# Shaping a minibinder for LCL3

How does a small helical protein grip a surface where greasy side chains lie among polar groups and exposed backbone? It must cover the nonpolar patches without burying a charge or leaving a hydrogen-bonding group unpartnered. That is the problem posed by this site on LCL3 from Enterospora canceri.

Target sequence, possibly a single domain: MFMSSIGLVTKVIDGDTIRVKFYKDQTNLKGLTDEIKIRFAGMDTPELNETNGKEPERWAYDAKNFVEKIIGNTNVKVEFLGIDRFNRDIGIIHLINGTDLNQLLIEGGYAKIYKGNNQQYGRKLAEYQEAENRARMKRLRLWQ

Starting 68-residue binder: SLKEELKKLSPFEILDGLFNPEVYKKIPPEYLPTVKAFIKAPGDPKAQEAMRKVLEKNPEVLEAILAQ

Predicted structure:
């Protein structure tokens, strides 16, 4: 069984990474924890390259802006799937109304499915593959 | 009663229920600004009180939260 928690998105770092503060008093939603960096499960968005001197990859800022518009400074439900080999918390980001943000990014052609660590998809692999196939068929963004 | 069941729900349980599309889709559009204000500041007592009034006025939404 995977754990989920509701938290406040305090920063969108790029198209597949955010910082979230959770609640110290979960019952009353009071008090905020320190920030936790969350890497979106099962997918990669293009690199911004802000810290390595390279040019941003095409669509990198578009992916970041898409995420920021949807979840910036609001609460999301994070379904934790574990920690990757780089010691990052990996999660699926659920929006109010139940929508899977990871799937939206794949559907829009902002993200490709990550093929390395299959267990980081949880139960979503089939849904993400269908979303990626639709984006590819429509030649959206990364699939142009 | 539904009124008594509403009093038992914590702010967390109410917010968590809004992540269920079967709950969210039942919310009449005129109440969405209040719901969205609660989602953005769910620890704020004013937003919590306004959200509870939405549930009082819309028993089918409250029933959906309780049913999950």
């Amino acid at each position: 069984m995977f754990m989920s928690s509701i938290g406040l998105v305090t920063k969108v770092i790029d198209g597949d990474t955010i910082r979230v503060k959770f609640y110290k008093d979960q019952t009353n939603l009071k008090g905020l924890t320190d920030e936790i960096k969350i890497r979106f499960a099962g997918m990669d968005t293009p690199e911004l390259n802000e810290t390595n001197g390279k040019e941003p990859e095409r669509w990198a800022y578009d992916a970041k802006n898409f995420v920021e518009k949807i979840i910036g400074n609001t609460n999301v439900k994070v379904e934790f799937l574990g920690i990757d080999r780089f010691n990052r918390d990996i999660g699926i980001i659920h929006l109010i109304n139940g929508t899977d943000l990871n799937q939206l990014l794949i559907e829009g052609g902002y993200a490709k499915i990550y093929k390395g660590n299959n267990q980081q998809y949880g139960r979503k692999l089939a849904e993400y593959q269908e979303a990626e196939n639709r984006a590819r068929m429509k030649r959206l963004r990364l699939w142009q | 009663s539904l009124k008594e069941e509403l009093k038992k729900l914590s702010p967390f349980e109410i917010l968590d229920g809004l992540f269920n599309p079967e709950v969210y889709k039942k919310i009449p559009p005129e109440y969405l600004p209040t719901v969205k204000a609660f989602i953005k500041a769910p620890g704020d007592p004013k937003a919590q009180e306004a959200m509870r009034k939405v549930l009082e006025k819309n028993p089918e939404v409250l029933e959906a939260i309780l049913a999950q």

All structures and binding effects described here come from computation, and none has been measured.

The site combines target strands, carrying I6, N75 to K77 and H94 to I96, with loops that include Q26 to K30 and N97. Each design swaps binder residues in the reference, meaning the best design so far. Swaps carry forward only when their design becomes the new reference.

## Design 1

Estimate whether L to R at position 18, Y to A at 24 and P to L at 45 together improve, impair or maintain binding.

They likely impair it severely, and no reliable complex is predicted. Binder L18 and Y24 both rest on target I96, while binder P45 only grazes target K30. Adding charge and removing a ring beside a greasy residue could each be costly.

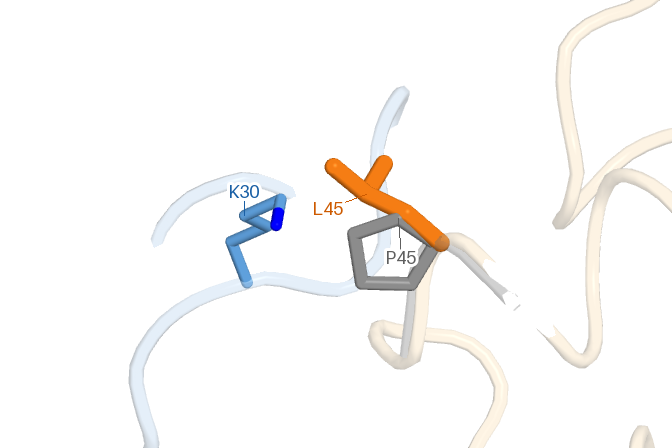
P to L at position 45 near target K30, overlaid on the earlier pose, with the old side chain gray, the new one orange and target residues blue. Here and below, any dashes link polar atoms that lie close in one sampled model; only those that persist from model to model count as bonds in the text.

## Design 2

Which way does predicted affinity move with P to A at position 11, P to F at 21 and Y to L at 24?

It stays about level. Binder A11 still touches target L29 and makes a backbone hydrogen bond to target T27, while binder F21 bonds to the backbone of target N97. Binder L24 covers target I96 and N97 as tyrosine does, suggesting that a ring is optional there.

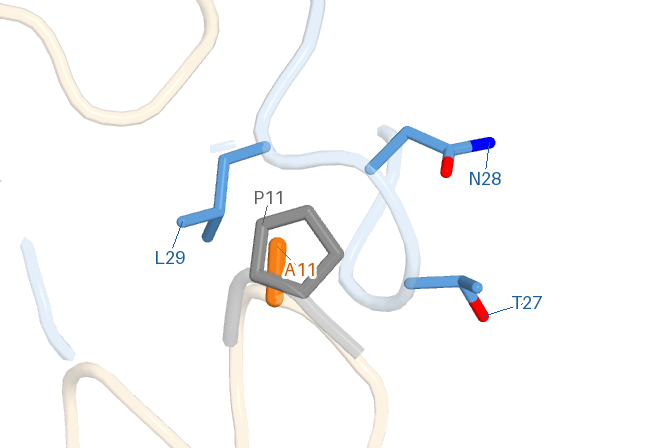
P to A at position 11, with target T27, N28 and L29.

## Design 3

With P to H at position 11 and D to W at 16, does the binder hold on as well as before?

No, it is predicted to hold less well. Binder W16 lies against target S4, I6 and K77 but cannot make aspartate's salt bridge to that lysine. Binder H11 loses target N28, and neighboring F12 loses its backbone bond to target T27. Either swap may be responsible.

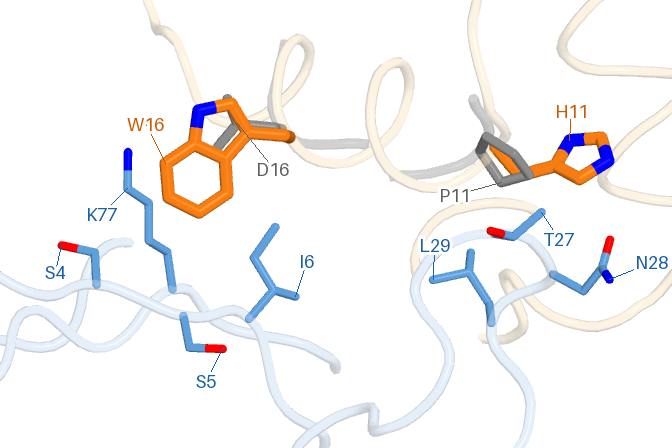
D to W at position 16 and P to H at 11, with target S4, I6, T27 to L29 and K77.

## Design 4

Estimate the effect on binding of L to Y at position 15, K to M at 40 and P to R at 45.

They likely impair it. Binder Y15 reaches beyond target I6 and L29 to N75 and I96, but binder residues nearby lose contacts, perhaps through crowding. Binder R45 brings positive charge close to target K30, which may repel it. Position 40 remains marginal.

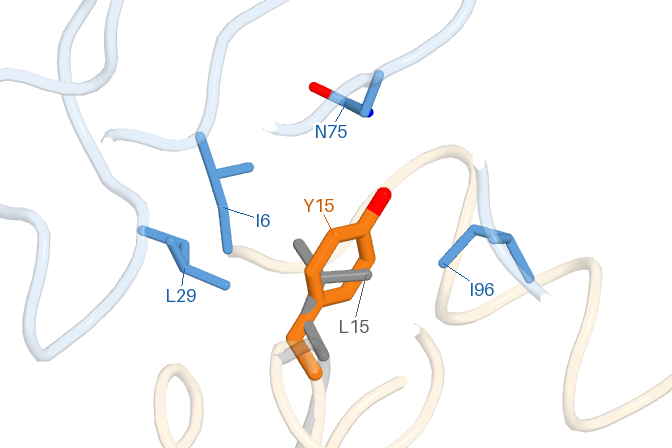
L to Y at position 15, with target I6, L29, N75 and I96.

## Design 5

Where does computed affinity go with D to W at position 16, F to M at 19 and K to I at 40?

Sharply downward, with no dependable pose. Binder F19 nestles among target I6, V76, K77 and H94 to I96, and flexible methionine may replace its flat ring poorly. The salt bridge from binder D16 is also removed, whereas binder K40 has little contact to lose.

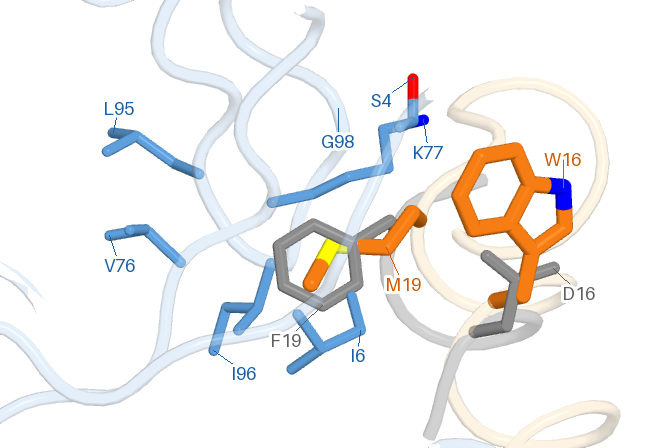
F to M at position 19 and D to W at 16, with target I6, V76, K77, L95 and I96.

## Design 6

Does the variant with L to V at position 15 still hold the target as well?

Yes, about as well in the model. Binder V15 keeps leucine's contacts with target I6 and L29, so a smaller hydrophobic side chain seems sufficient. With no clear gain, the reference stands.

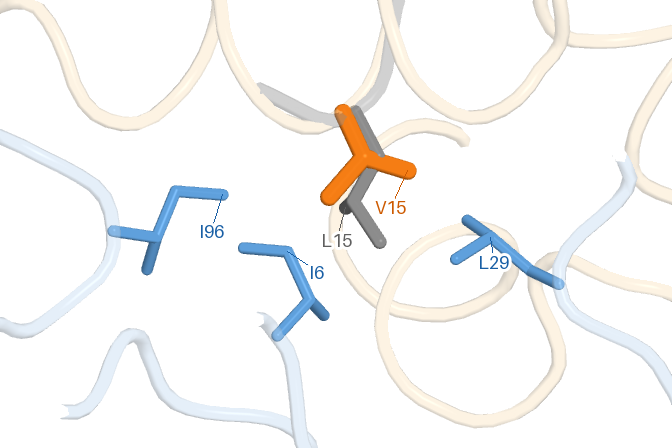
L to V at position 15, with target I6, L29 and I96.

## Design 7

Do F to L at position 12, P to L at 42 and Q to K at 48 improve, impair or maintain binding?

They likely impair it greatly. In the reference, binder F12 lies along target I6, Q26, T27 and L29, binder P42 meets target L29 and N75, and binder Q48 bonds to the backbone of target N28. The variant docks differently, and none of the replacements keeps a steady contact.

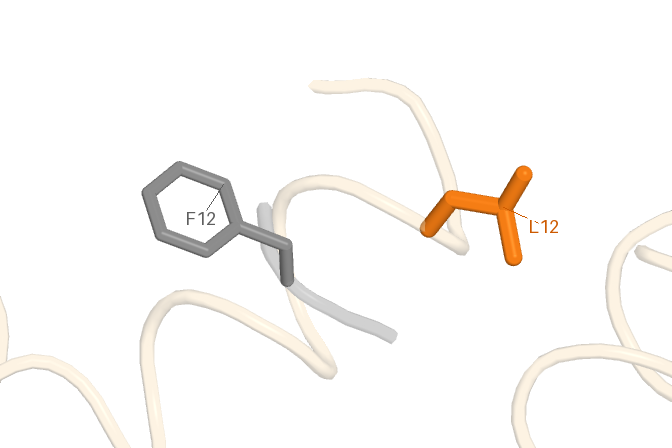
F to L at position 12, with the old binder overlaid on the new pose and no target residue near enough to draw.

## Design 8

In which direction do F to I at position 12, D to A at 16 and F to L at 19 push predicted affinity?

Far downward, and the binder finds no convincing placement. Both binder rings become smaller aliphatic groups, and target K77 loses its charged partner. Greasiness alone seems inadequate, although the three effects cannot be separated.

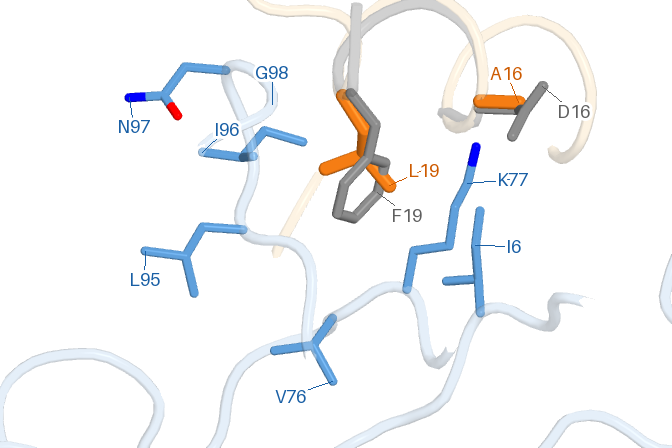
F to L at position 19 and D to A at 16, overlaid on the earlier pose, with target I6, V76, K77 and L95 to G98.

## Design 9

Is the grip preserved with P to N at position 21 and P to L at 42?

No, it is predicted to be much weaker, with no trustworthy pose. Binder P21 touches target N97, and binder P42 sits in a loop against target L29 and N75. Proline restricts the backbone, so these swaps may loosen the binder's shape. Design 2 tolerates losing P21, which casts more suspicion on position 42.

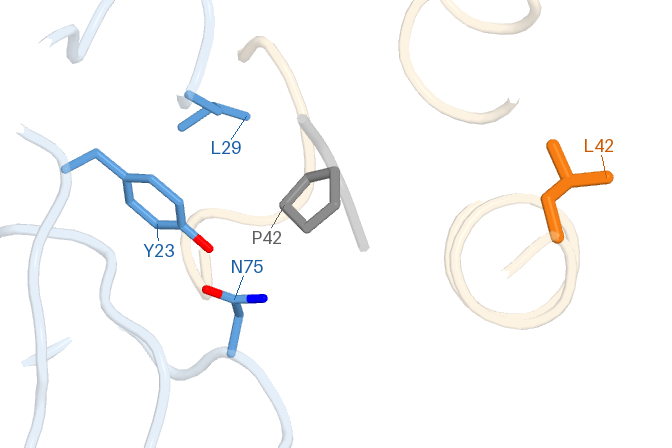
P to L at position 42, overlaid on the earlier pose, with target Y23, L29 and N75.

## Design 10

Estimate whether F to W at position 19 improves, impairs or maintains binding.

It likely impairs it. Binder W19 keeps phenylalanine's packing partners, adds target N75 and hydrogen-bonds to the backbone of target H94 and L95. However, the backbone bond to target G98 disappears, and binder P42 leaves target N75. The larger ring may nudge the binder out of its best seating.

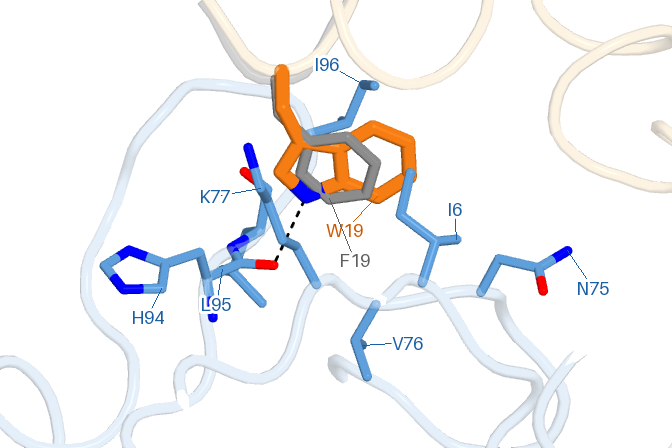
F to W at position 19, with target I6, N75 to K77 and H94 to I96.

## Design 11

Which way does modelled affinity move with P to R at position 11?

Steeply downward, and no credible complex emerges. Binder P11 tucks against target N28 and L29, with K30 just along the loop. Since alanine is tolerated in design 2, arginine's bulk or positive charge is a likelier cause than the loss of proline.

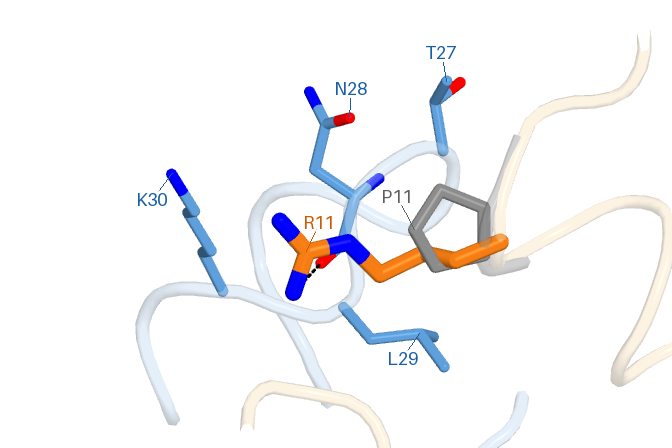
P to R at position 11, with target T27, N28, L29 and K30.

## Design 12

Does the variant with L to H at position 32 hold on as well as before?

Yes, and it is predicted to hold better, becoming the new reference. Neither side chain, in the binder's fourth helix, touches the target steadily, so the contacts do not explain the gain.

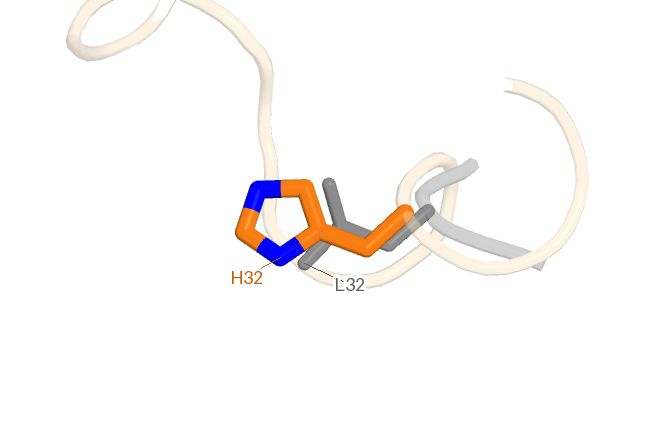
L to H at position 32, with no target residue near enough to draw.

## Design 13

Estimate how K to E at position 36, I to V at 39 and E to K at 49 affect binding.

They likely improve it, and all three join the reference. Binder V39 keeps the backbone hydrogen bond to target N75 and the contact with I96, and now also packs against N75. Binder K40 gains a bond to the backbone of target G72, while binder F12 shifts from target I6 and T27 toward Y23. Valine may allow a closer approach, but the charge reversals could contribute despite making no steady contact.

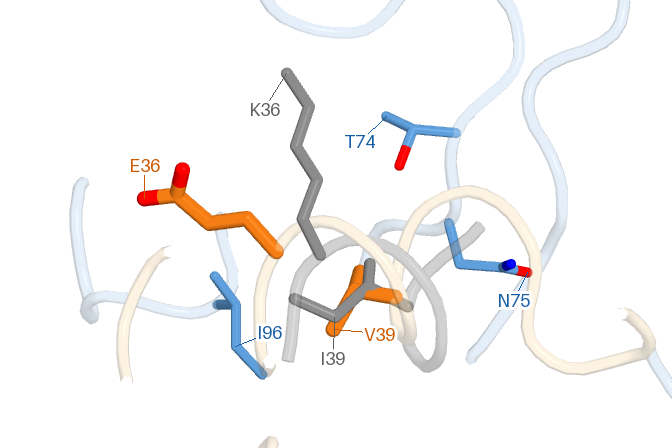
I to V at position 39 and K to E at 36, with target T74, N75 and I96.

## Design 14

Where does predicted affinity go with E to A at position 5?

Essentially nowhere, so the reference stays. This position in the binder's first helix has no lasting target contact either way. The bond from binder K40 to target G72 vanishes, suggesting that it matters little.

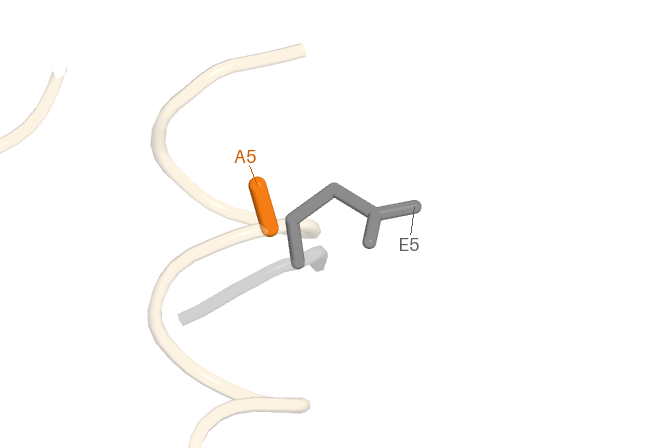
E to A at position 5, with no target residue near enough to draw.

## Design 15

With E to F at position 13, F to M at 19 and Y to E at 24, does the binder hold on as well?

No, the predicted hold is far poorer and the placement uncertain. Binder E13 only brushes target Q26. The likelier costs are losing the binder's F19 ring from the target strands and placing a carboxylate beside greasy target I96.

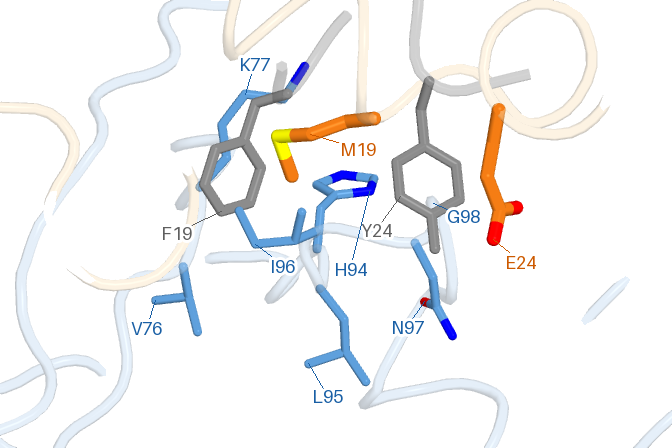
F to M at position 19 and Y to E at 24, with target V76, K77 and H94 to G98.

## Design 16

Do F to M at position 12, F to L at 19 and V to T at 35 improve, impair or maintain binding?

They likely impair it heavily, leaving no well-defined pose. The binder loses the ring facing target Y23, Q26 and L29 along with the ring on the strands, plausibly weakening both footholds. Binder V35 only skims target I96.

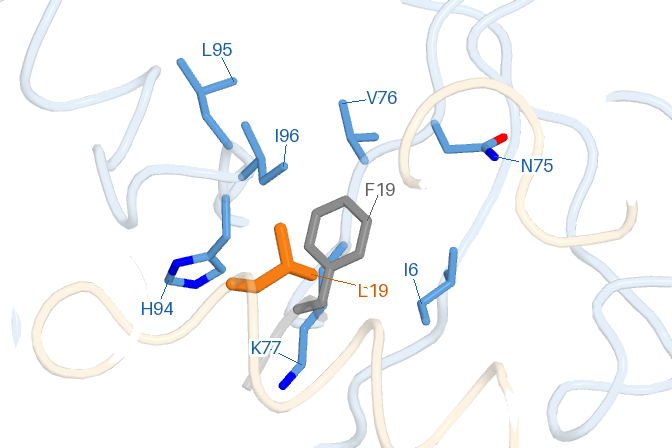
F to L at position 19, with target I6, N75 to K77 and H94 to I96.

## Design 17

Which way does computed affinity move with F to D at position 12 and Y to M at 24?

A long way down. Binder D12 gives up target Y23 but keeps Q26 and L29 and restores the backbone bond to T27. Binder M24 retains target N97 but loses I96. Charge against target L29, or poorer coverage of I96, could be the cost.

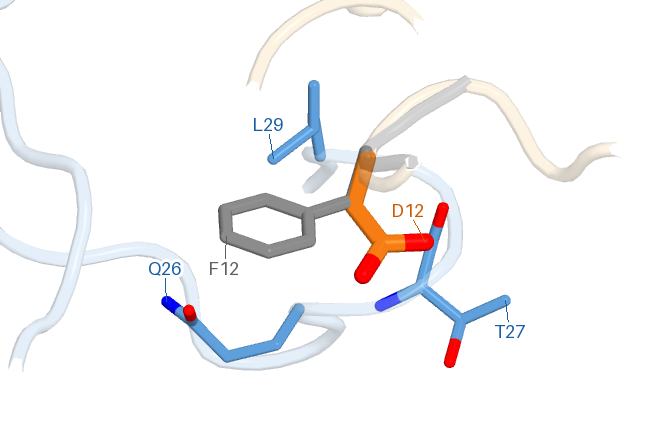
F to D at position 12, with the old binder overlaid on the new pose and target Q26, T27 and L29.

## Design 18

Does the variant with F to H at position 12 and L to A at 18 still hold on as well?

Yes, and better by prediction, so it becomes the reference. Binder H12 packs along target Q26, T27 and L29, hydrogen-bonds to the backbone of Q26 and restores the backbone bond to T27. A polar ring may suit this loop's mix of grease and exposed backbone. Binder A18 trades a faint touch on target I96 for a backbone bond to N97. Neither swap is tested alone. The salt bridge from binder D16 to target K77 returns, but it does so in design 17 too, so it is not enough by itself.

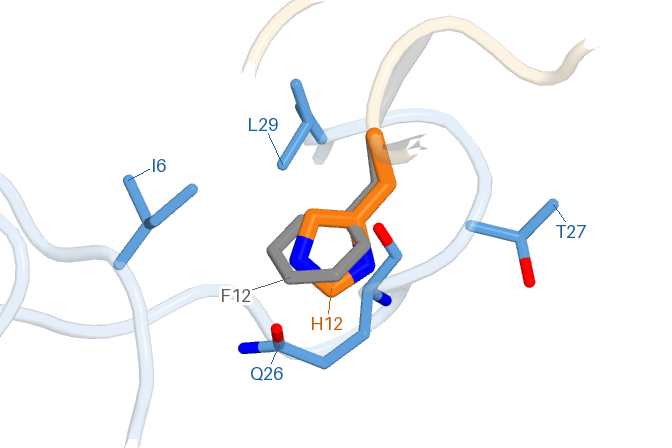
F to H at position 12, with the old binder overlaid on the new pose and target I6, Q26, T27 and L29.

## The resulting binder

Design 18 is the best overall, with far better predicted binding than the start and a confidently modelled interface. It carries H12, A18, H32, E36, V39 and K49.

Final sequence: SLKEELKKLSPHEILDGAFNPEVYKKIPPEYHPTVEAFVKAPGDPKAQKAMRKVLEKNPEVLEAILAQ

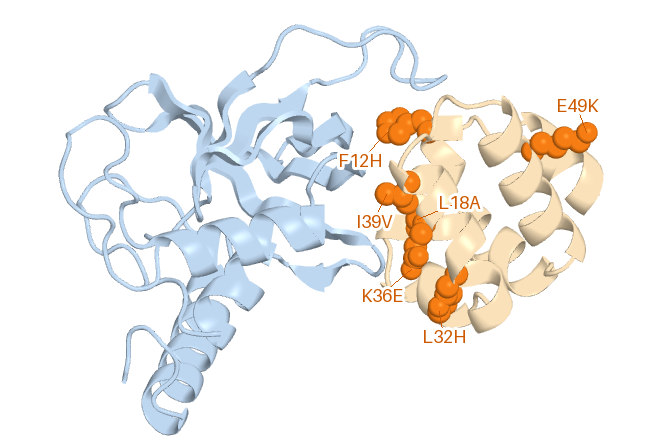
The final complex, with the target pale blue, the binder pale orange and side chains that differ from the start as orange spheres.

## What this target wants

The predictions favor phenylalanine at binder position 19, set among target I6, V76, K77, H94 and L95. Tryptophan does worse, as does every combination containing leucine or methionine there. Along the target's Q26 to L29 loop, they favor a ring at binder position 12, with histidine in the best design, and a compact residue at 11.

Around these, the favored binder has a modest hydrophobic residue at 15 for target I6 and L29, aspartate at 16 for target K77, and tyrosine or leucine at 24 for target I96. Alanine at 18 and valine at 39 accommodate backbone bonds to target N97 and N75, and proline at 42 appears worth keeping.

The clearest thing to avoid is arginine at binder position 11. Combined swaps also caution against charge at 12, 18 or 24 and positive charge near target K30. Extra contacts from a bulkier side chain do not by themselves improve predicted binding.